# A minibinder for a Paenibacillus NUDIX hydrolase

Target, a NUDIX hydrolase from Paenibacillus: MSMSDYYKNLREKIGNELIFMPGVAGVIRNEQGEILFGRKHIETNWGLIAGAIELGETPAQAMVREAWEETGLVIEPERIIGVYGGEEQRFTYSNGHQVEYLTIVFECSIKSGQLTPDNEEMKDLQFFPEQGLPPIANKYPDYIFSSNQEERAHFIK

Starting binder, 86 residues: GMTLEEVKEEMKRGKMINPREFPEEFYEIYKELLKRLEERLKRVEARYKPGDEEDKREIRRLKRLIREAKKEVEMYEVLVEDKRKQ

This is the structural model for those sequences.
């Protein structure tokens, strides 16, 4: 994930202290209902297309931007599947940075574009059928991948 | 053509949209993406100090994305103009 200008400037001021980071992730489906995953390195687990919301963006704008930048696809965020946060979404990176994410997970359809794998953001990009998902690094409930969801956004009590 | 609301309704039904049939919408999408990329590049270049390999990599990435976005803007600009002639 590319660091935003905001994030880098913040870290210069606060060092390794734990921060909240608002983010988005997309369950991006093709016409066959398969879900797009990416991985930055061949040895890492797959993950959803995701990124931080930048200052001045709505979550939907962030979702469209992240998808295009990371994959080459123009997507439509159709609805919010769920919102997830808390200690399960807390990470310490190898550089010592500590982040607790608050993530809005969108269901997305593809409007146009072609996947551009092996880019600076993602080493691999691949659609997987729901019944054959890869090992996933993200710690979201399996519910987000279901094809049979309620209209209401999901959350963990 | 279809209105924006009709396009949204077709997408809810899972139908693929041919973006060349809706050049005005895609022109605006790519113009916004390009604008944001250019603003971000300006901020990174203003912060950049020699030896910052992370910022150097980001500058290269942003320049590539800007080139790609410009190609799309140029293409949709032509398609918008062609549609006006009809």
């Amino acid at each position: 994930m590319s660091m935003s200008d905001y994030y880098k400037n913040l870290r210069e001021k606060i060092g390794n202290e734990l921060i909240f980071m608002p983010g988005v992730a997309g369950v991006i489906r093709n016409e066959q209902g398969e879900i797009l995953f990416g991985r930055k390195h061949i040895e890492t687990n797959w993950g959803l297309i995701a990124g931080a919301i930048e200052l001045g963006e709505t979550p939907a704008q962030a979702m469209v931007r992240e998808a295009w930048e990371e994959t080459g696809l123009v997507i439509e965020p159709e609805r919010i599947i769920g919102v997830y946060g808390g200690e399960e979404q807390r990470f310490t990176y190898s550089n010592g940075h500590q982040v607790e994410y608050l993530t809005i997970v969108f269901e997305c359809s593809i409007k146009s574009g072609q996947l551009t794998p092996d880019n600076e953001e993602m080493k691999d990009l691949q659609f997987f059928p729901e019944q054959g998902l890869p090992p996933i690094a993200n710690k979201y409930p399996d519910y987000i991948f279901s094809s049979n969801q309620e209209e209401r956004a999901h959350f963990i009590k | 053509g279809m209105t924006l609301e009709e396009v949204k309704e077709e997408m809810k039904r899972g139908k693929m949209i041919n973006p060349r049939e809706f050049p005005e919408e895609f022109y605006e999408i790519y113009k916004e993406l390009l604008k944001r990329l250019e603003e971000r590049l300006k901020r990174v270049e203003a912060r950049y100090k020699p030896g910052d390999e992370e910022d150097k990599r980001e500058i290269r990435r942003l320049k590539r994305l800007i080139r790609e976005a410009k190609k799309e803007v140029e293409m949709y600009e032509v398609l918008v103009e062609d549609k006006r002639k009809q």

The target site has a hydrophobic centre at W68 and V74. On one side lie charged residues, including D5, K8, E54 and E69, and on the other a strand and loop running from I110 to T116. The starting binder meets this surface mainly with helices 2 and 3.

All structures and binding outcomes here are computed rather than measured. Each variant is made from and compared with the working design, meaning the best one so far.

## The rim of the site

Does combining M to N at position 11, E to F at position 58 and R to N at position 64 improve binding?

Prediction: No, binding is on a par, and the starting design stays. In helix 1, binder M11 rests against target K111, whereas N11 only grazes target E78. In helix 3, F58 trades a hydrogen bond to target S2 for glancing contacts, and N64 loses a faint touch on target E120. The binder shifts, but the lost contacts appear dispensable.

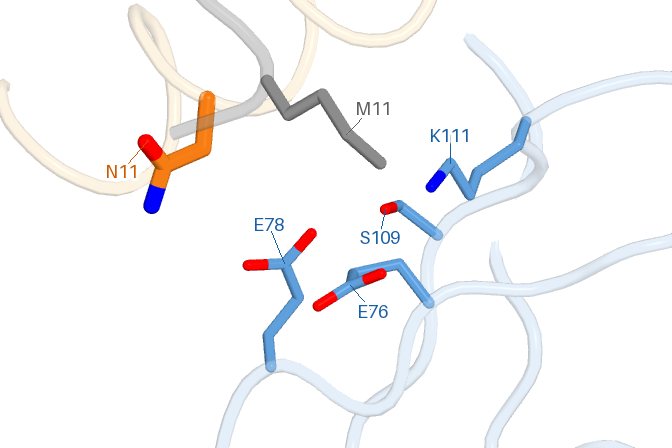
M to N at position 11, with the old side chain gray, the new one orange, and target E76, E78, S109 and K111 blue. These views use one predicted model apiece and draw its polar contacts as dashes; the text follows the consensus of the predictions, so the two can differ.

Is E to L at position 72 a gain-of-affinity substitution?

Prediction: No, it reduces affinity. Binder E72, in helix 3, has no lasting partner, while L72 meets target G113 with the binder in a different pose. That added contact does not explain the loss.

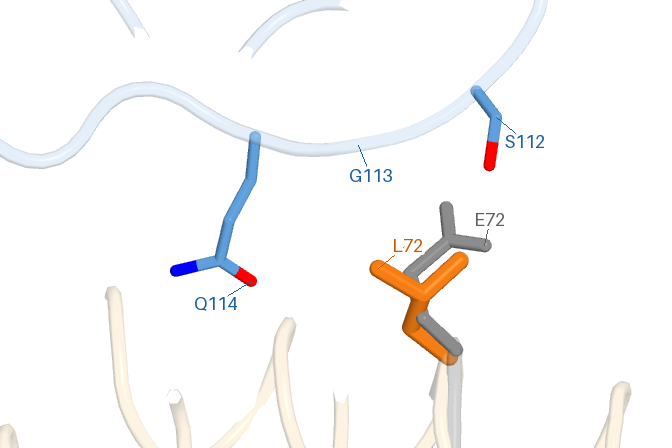
E to L at position 72 near target S112, G113 and Q114, with the old binder overlaid on the new pose.

Does F to L at position 26 make a stronger or weaker binder?

Prediction: Much weaker. Binder F26, in helix 2, lies against target V74, K111 and S112, and the leucine variant cannot be placed reliably. The smaller side chain probably gives up packing that nothing else in this variant replaces.

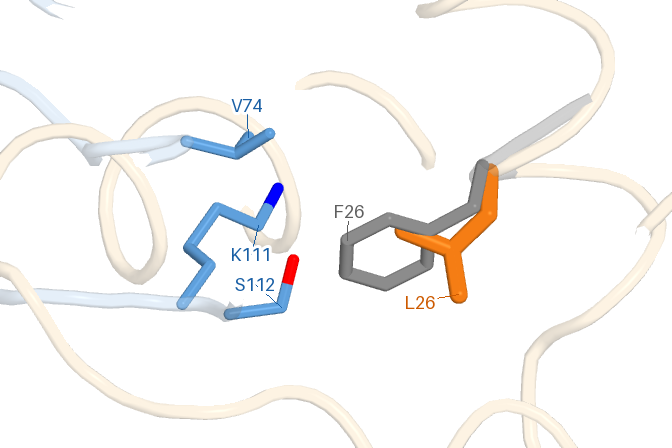
F to L at position 26, overlaid on the earlier pose beside target V74, K111 and S112.

## The charged patch and the hydrophobic centre

Is affinity gained or lost with P to Y at position 19, R to S at position 47 and D to E at position 55?

Prediction: Much is lost, and no dependable pose emerges. Binder P19 is a loop residue without a steady partner, but R47 in helix 2 and D55 in helix 3 form salt bridges with target D5 and K8, respectively. Serine removes a charge and glutamate moves one outward, which may upset these pairs, though no substitution is tested alone.

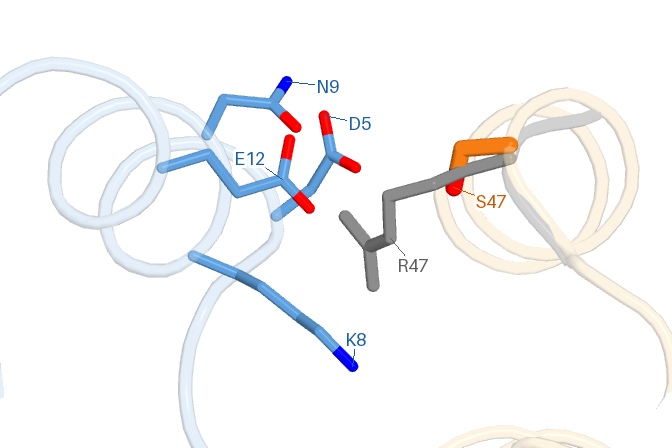
R to S at position 47, overlaid on the earlier pose beside target D5, K8, N9 and E12.

Does binding improve with L to D at position 33 and E to F at position 54?

Prediction: No, binding declines sharply, leaving the pose uncertain. Binder L33, in helix 2, sits against target R65 and W68, and binder E54, in helix 3, pairs with target K8. Burying a carboxylate beside tryptophan is probably costly, and losing the salt bridge may add to that.

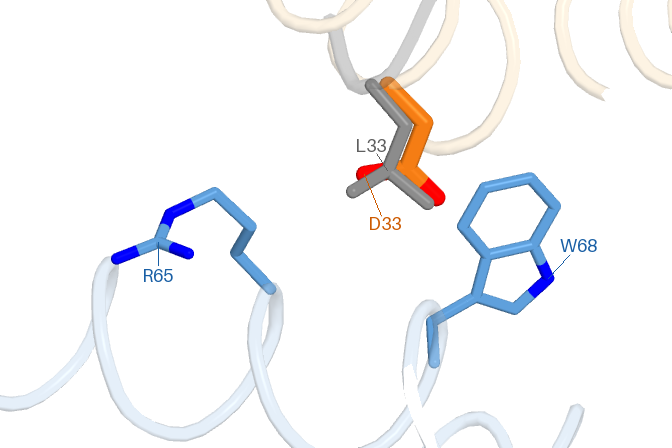
L to D at position 33, overlaid on the earlier pose beside target R65 and W68.

Do F to V at position 26 and A to M at position 69 together raise affinity?

Prediction: No, affinity is about unchanged, and neither is kept. Binder V26 holds on to target S112 but loses V74 and K111. In helix 3, M69 touches target W68 as alanine does. Binder R40 takes over from E58 in hydrogen bonding to target S2, and binder Y76 gains a hydrogen bond to target S112. These changes may offset the missing ring.

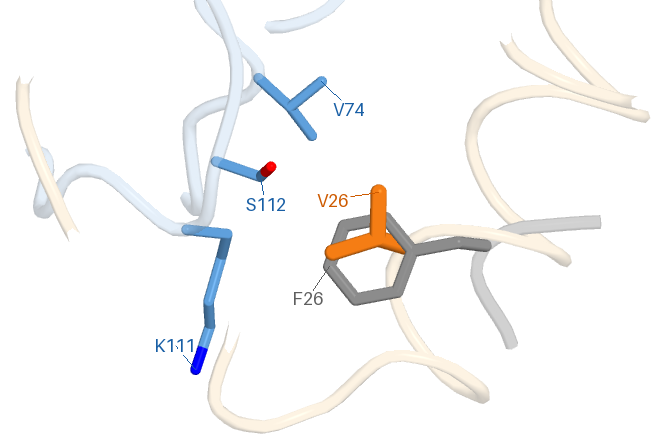
F to V at position 26, with target V74, K111 and S112.

Is the variant with Y to F at position 30 and R to V at position 61 stronger or weaker?

Prediction: Far weaker, with no trustworthy placement. Binder Y30, in helix 2, covers target W68 and V74, while R61, in helix 3, forms salt bridges with target E69 and E121. Valine cannot pair with those acids, but the missing tyrosine hydroxyl could also matter.

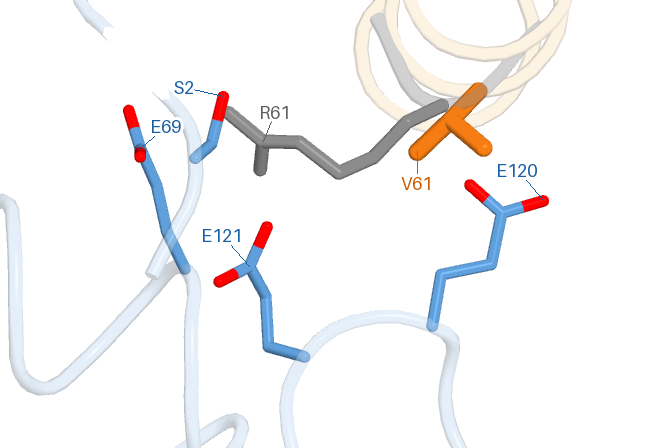
R to V at position 61, overlaid on the earlier pose beside target S2, E69, E120 and E121.

Does R to Y at both positions 40 and 43 gain or lose affinity?

Prediction: It loses a great deal, and the pose is unresolved. In helix 2, binder R40 pairs with target E54 and E69, and binder R43 with target D5. Tyrosines offer bulk without positive charge, which probably suits these acidic partners poorly.

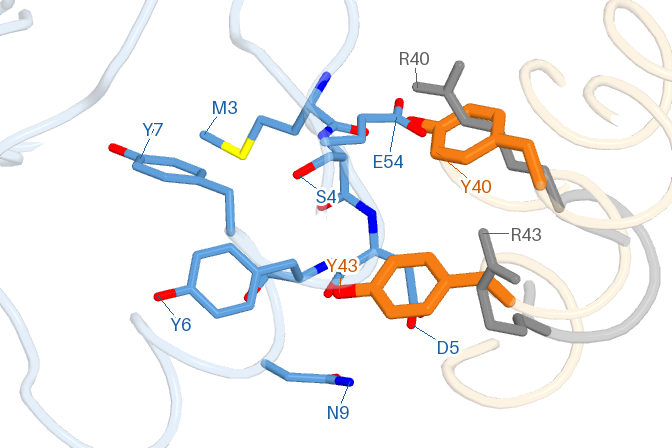
R to Y at positions 40 and 43, overlaid on the earlier pose near target residues including S4, D5 and E54.

Does D to L at position 52 improve on the working design?

Prediction: No, binding declines. Binder D52, in the loop before helix 3, forms a salt bridge with target K8, whereas leucine finds no stable partner. Binder E58 also loses its hydrogen bond to target S2. New contacts from binder M16 and I17 to the target's I110 to S112 strand apparently do not compensate.

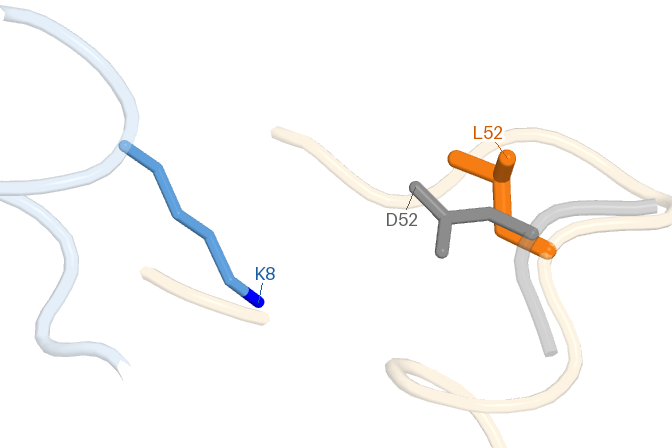
D to L at position 52, with target K8.

Do Y to F at position 30 and R to V at position 40 bring a gain in affinity?

Prediction: No, they greatly reduce it, and no reliable pose remains. Valine cannot reproduce binder R40's salt bridges to target E54 and E69, a plausible cause. However, binder Y30 again loses its hydroxyl near target W68 and V74, so the effects cannot be separated.

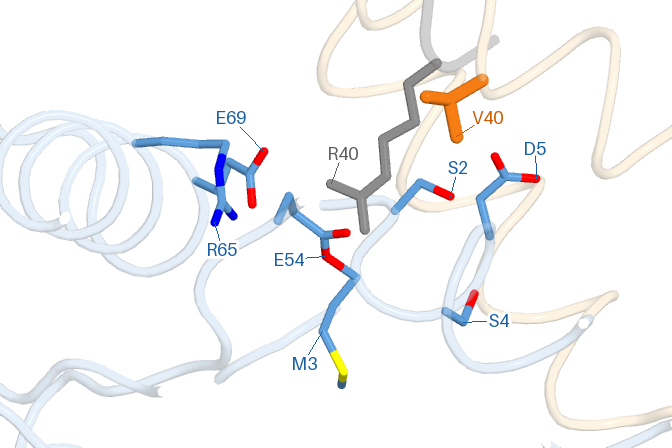
R to V at position 40, with target residues including E54, R65 and E69.

## The target strand around K111

Do G to I at position 14, F to L at position 26 and L to F at position 33 make a stronger or weaker binder?

Prediction: Far stronger, and this becomes the working design. In helix 1, binder G14 has no steady contact, but I14 packs against target Q114 and makes a backbone hydrogen bond with it. Binder L26 keeps target V74 and S112 while losing K111. Binder F33 covers target V64 and W68 in place of R65 and W68, a more hydrophobic pair that should suit a ring.

Binder I17 also settles against target L73 and L115 and forms a backbone-to-backbone hydrogen bond with G113. Because L26 alone is predicted to be harmful, the gain probably comes from I14, F33 or the combination.

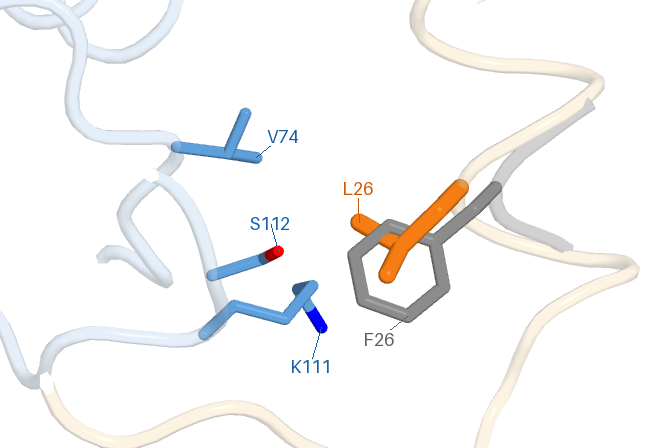
F to L at position 26, with target V74, K111 and S112.

Does R to D at position 20 gain or lose affinity?

Prediction: It loses heavily, with no convincing pose. In the working design, binder loop residue R20 lies against target K111. Aspartate might seem a natural partner for lysine, but it may be too short to preserve that packing.

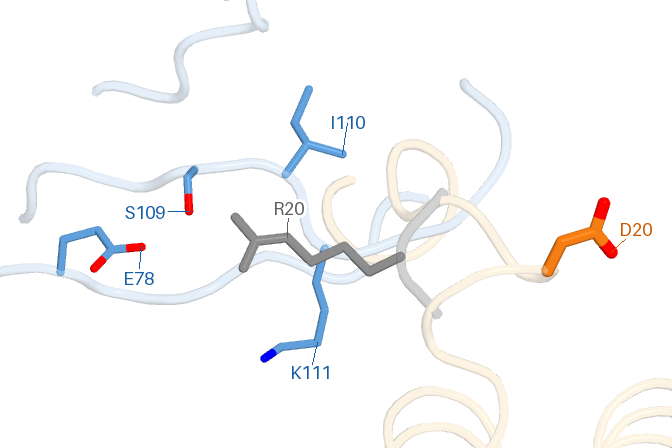
R to D at position 20, overlaid on the earlier pose beside target E78, S109, I110 and K111.

Is binding improved by R to T at position 20?

Prediction: No, it declines steeply, and placement is again uncertain. Since neutral threonine also fares badly, added negative charge cannot be the whole explanation. Arginine's reach toward target K111, its positive charge or its support of the loop may be what counts.

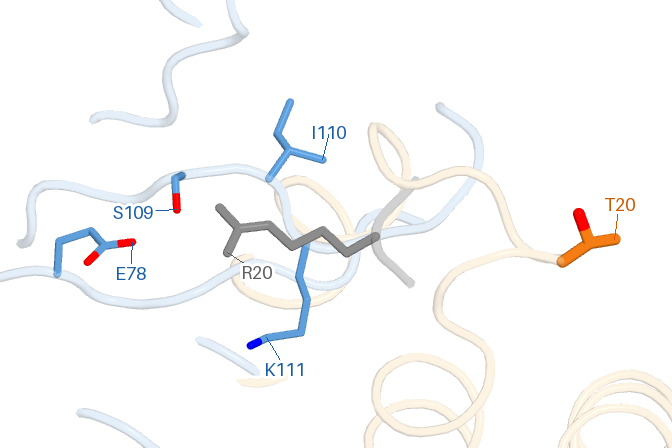
R to T at position 20, overlaid on the earlier pose beside target E78, S109, I110 and K111.

## The target helices bearing W68 and K8

Is E to R at position 68 a gain-of-affinity substitution?

Prediction: Yes, affinity improves, and R68 is carried forward. In helix 3, binder E68 only brushes target W68, whereas arginine packs against both W68 and T116. Its length and positive charge plausibly suit the aromatic ring.

The binder's first loop adjusts too: I17 gains packing and a backbone hydrogen bond with target S112, and N18 bonds to the backbone of target K111. Binder I14 loses its hydrogen bond to target Q114, and I17 leaves target L73 and L115.

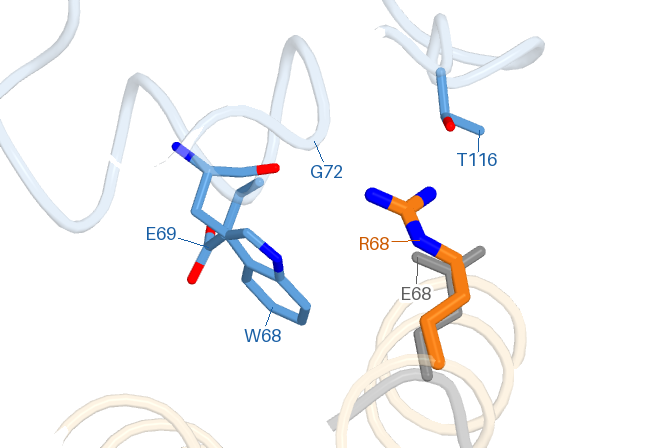
E to R at position 68, with target W68, E69, G72 and T116.

Is the variant with V to F at position 44 and E to L at position 72 stronger or weaker?

Prediction: Stronger, and both join the working design. In helix 2, binder V44 scarcely reaches target D5, while F44 spreads across S4, D5 and K8. Binder L72 exchanges glutamate's hydrogen bond to target Q114 for packing against target W68. Binder R47 moves its salt bridge from target D5 to E12 and bonds to N9, while binder E54 replaces D52 in pairing with target K8.

Added hydrophobic packing probably helps, though neither substitution can take sole credit. L72 alone is unfavorable in the starting design, so either its setting matters or F44 outweighs its cost.

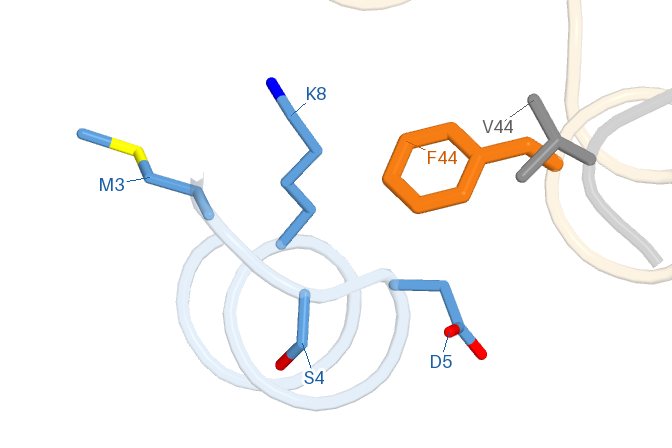
V to F at position 44, with target M3, S4, D5 and K8.

Is affinity gained or lost with R to T at position 40 and D to R at position 55?

Prediction: Much is lost, the pose is uncertain, and the working design stands. Threonine cannot keep binder R40's salt bridge with target E54, and R55 puts a positive charge where aspartate pairs with target K8. Either change could explain the decline.

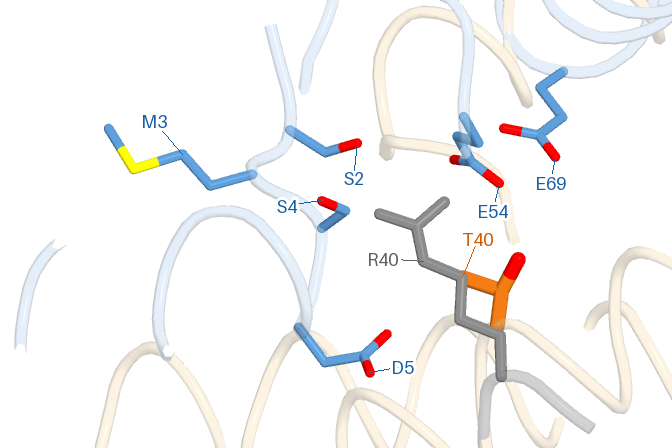
R to T at position 40, overlaid on the earlier pose near target residues including D5, E54 and E69.

## The whole interface

The best design overall carries I14, L26, F33, F44, R68 and L72. It is predicted to bind far better than the start, with a confidently modelled interface.

Final sequence: GMTLEEVKEEMKRIKMINPREFPEELYEIYKEFLKRLEERLKRFEARYKPGDEEDKREIRRLKRLIRRAKKLVEMYEVLVEDKRKQ

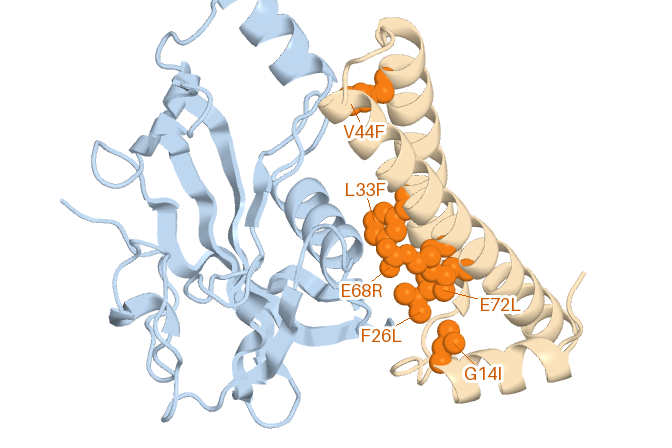
The final complex, with the target pale blue, the binder pale orange, and side chains that differ from the start as orange spheres.

The predictions favor broad coverage of the target's hydrophobic centre. Binder Y30, F33, L37, L65, A69 and L72 surround target W68 with aromatic and aliphatic side chains, joined by the long R68, while L26 and I29 cover target V74. Along the target's strand and loop, they favor a design with hydrophobic I14, hydrogen bonds from I17 and N18, and arginine at binder position 20.

At the charged patch, they favor complementary charges: arginines at binder positions 40, 43, 47 and 61 facing target acids, and acids at 54 and 55 facing target K8, with F44 packed alongside.

They disfavor short replacements for binder R20, and combinations that remove the patch's arginines, put an acid at position 33 or reverse the charge at 55. Leucines at binder positions 26 and 72 need judging in context, since each lowers predicted affinity alone in the starting design, yet both belong to the best one.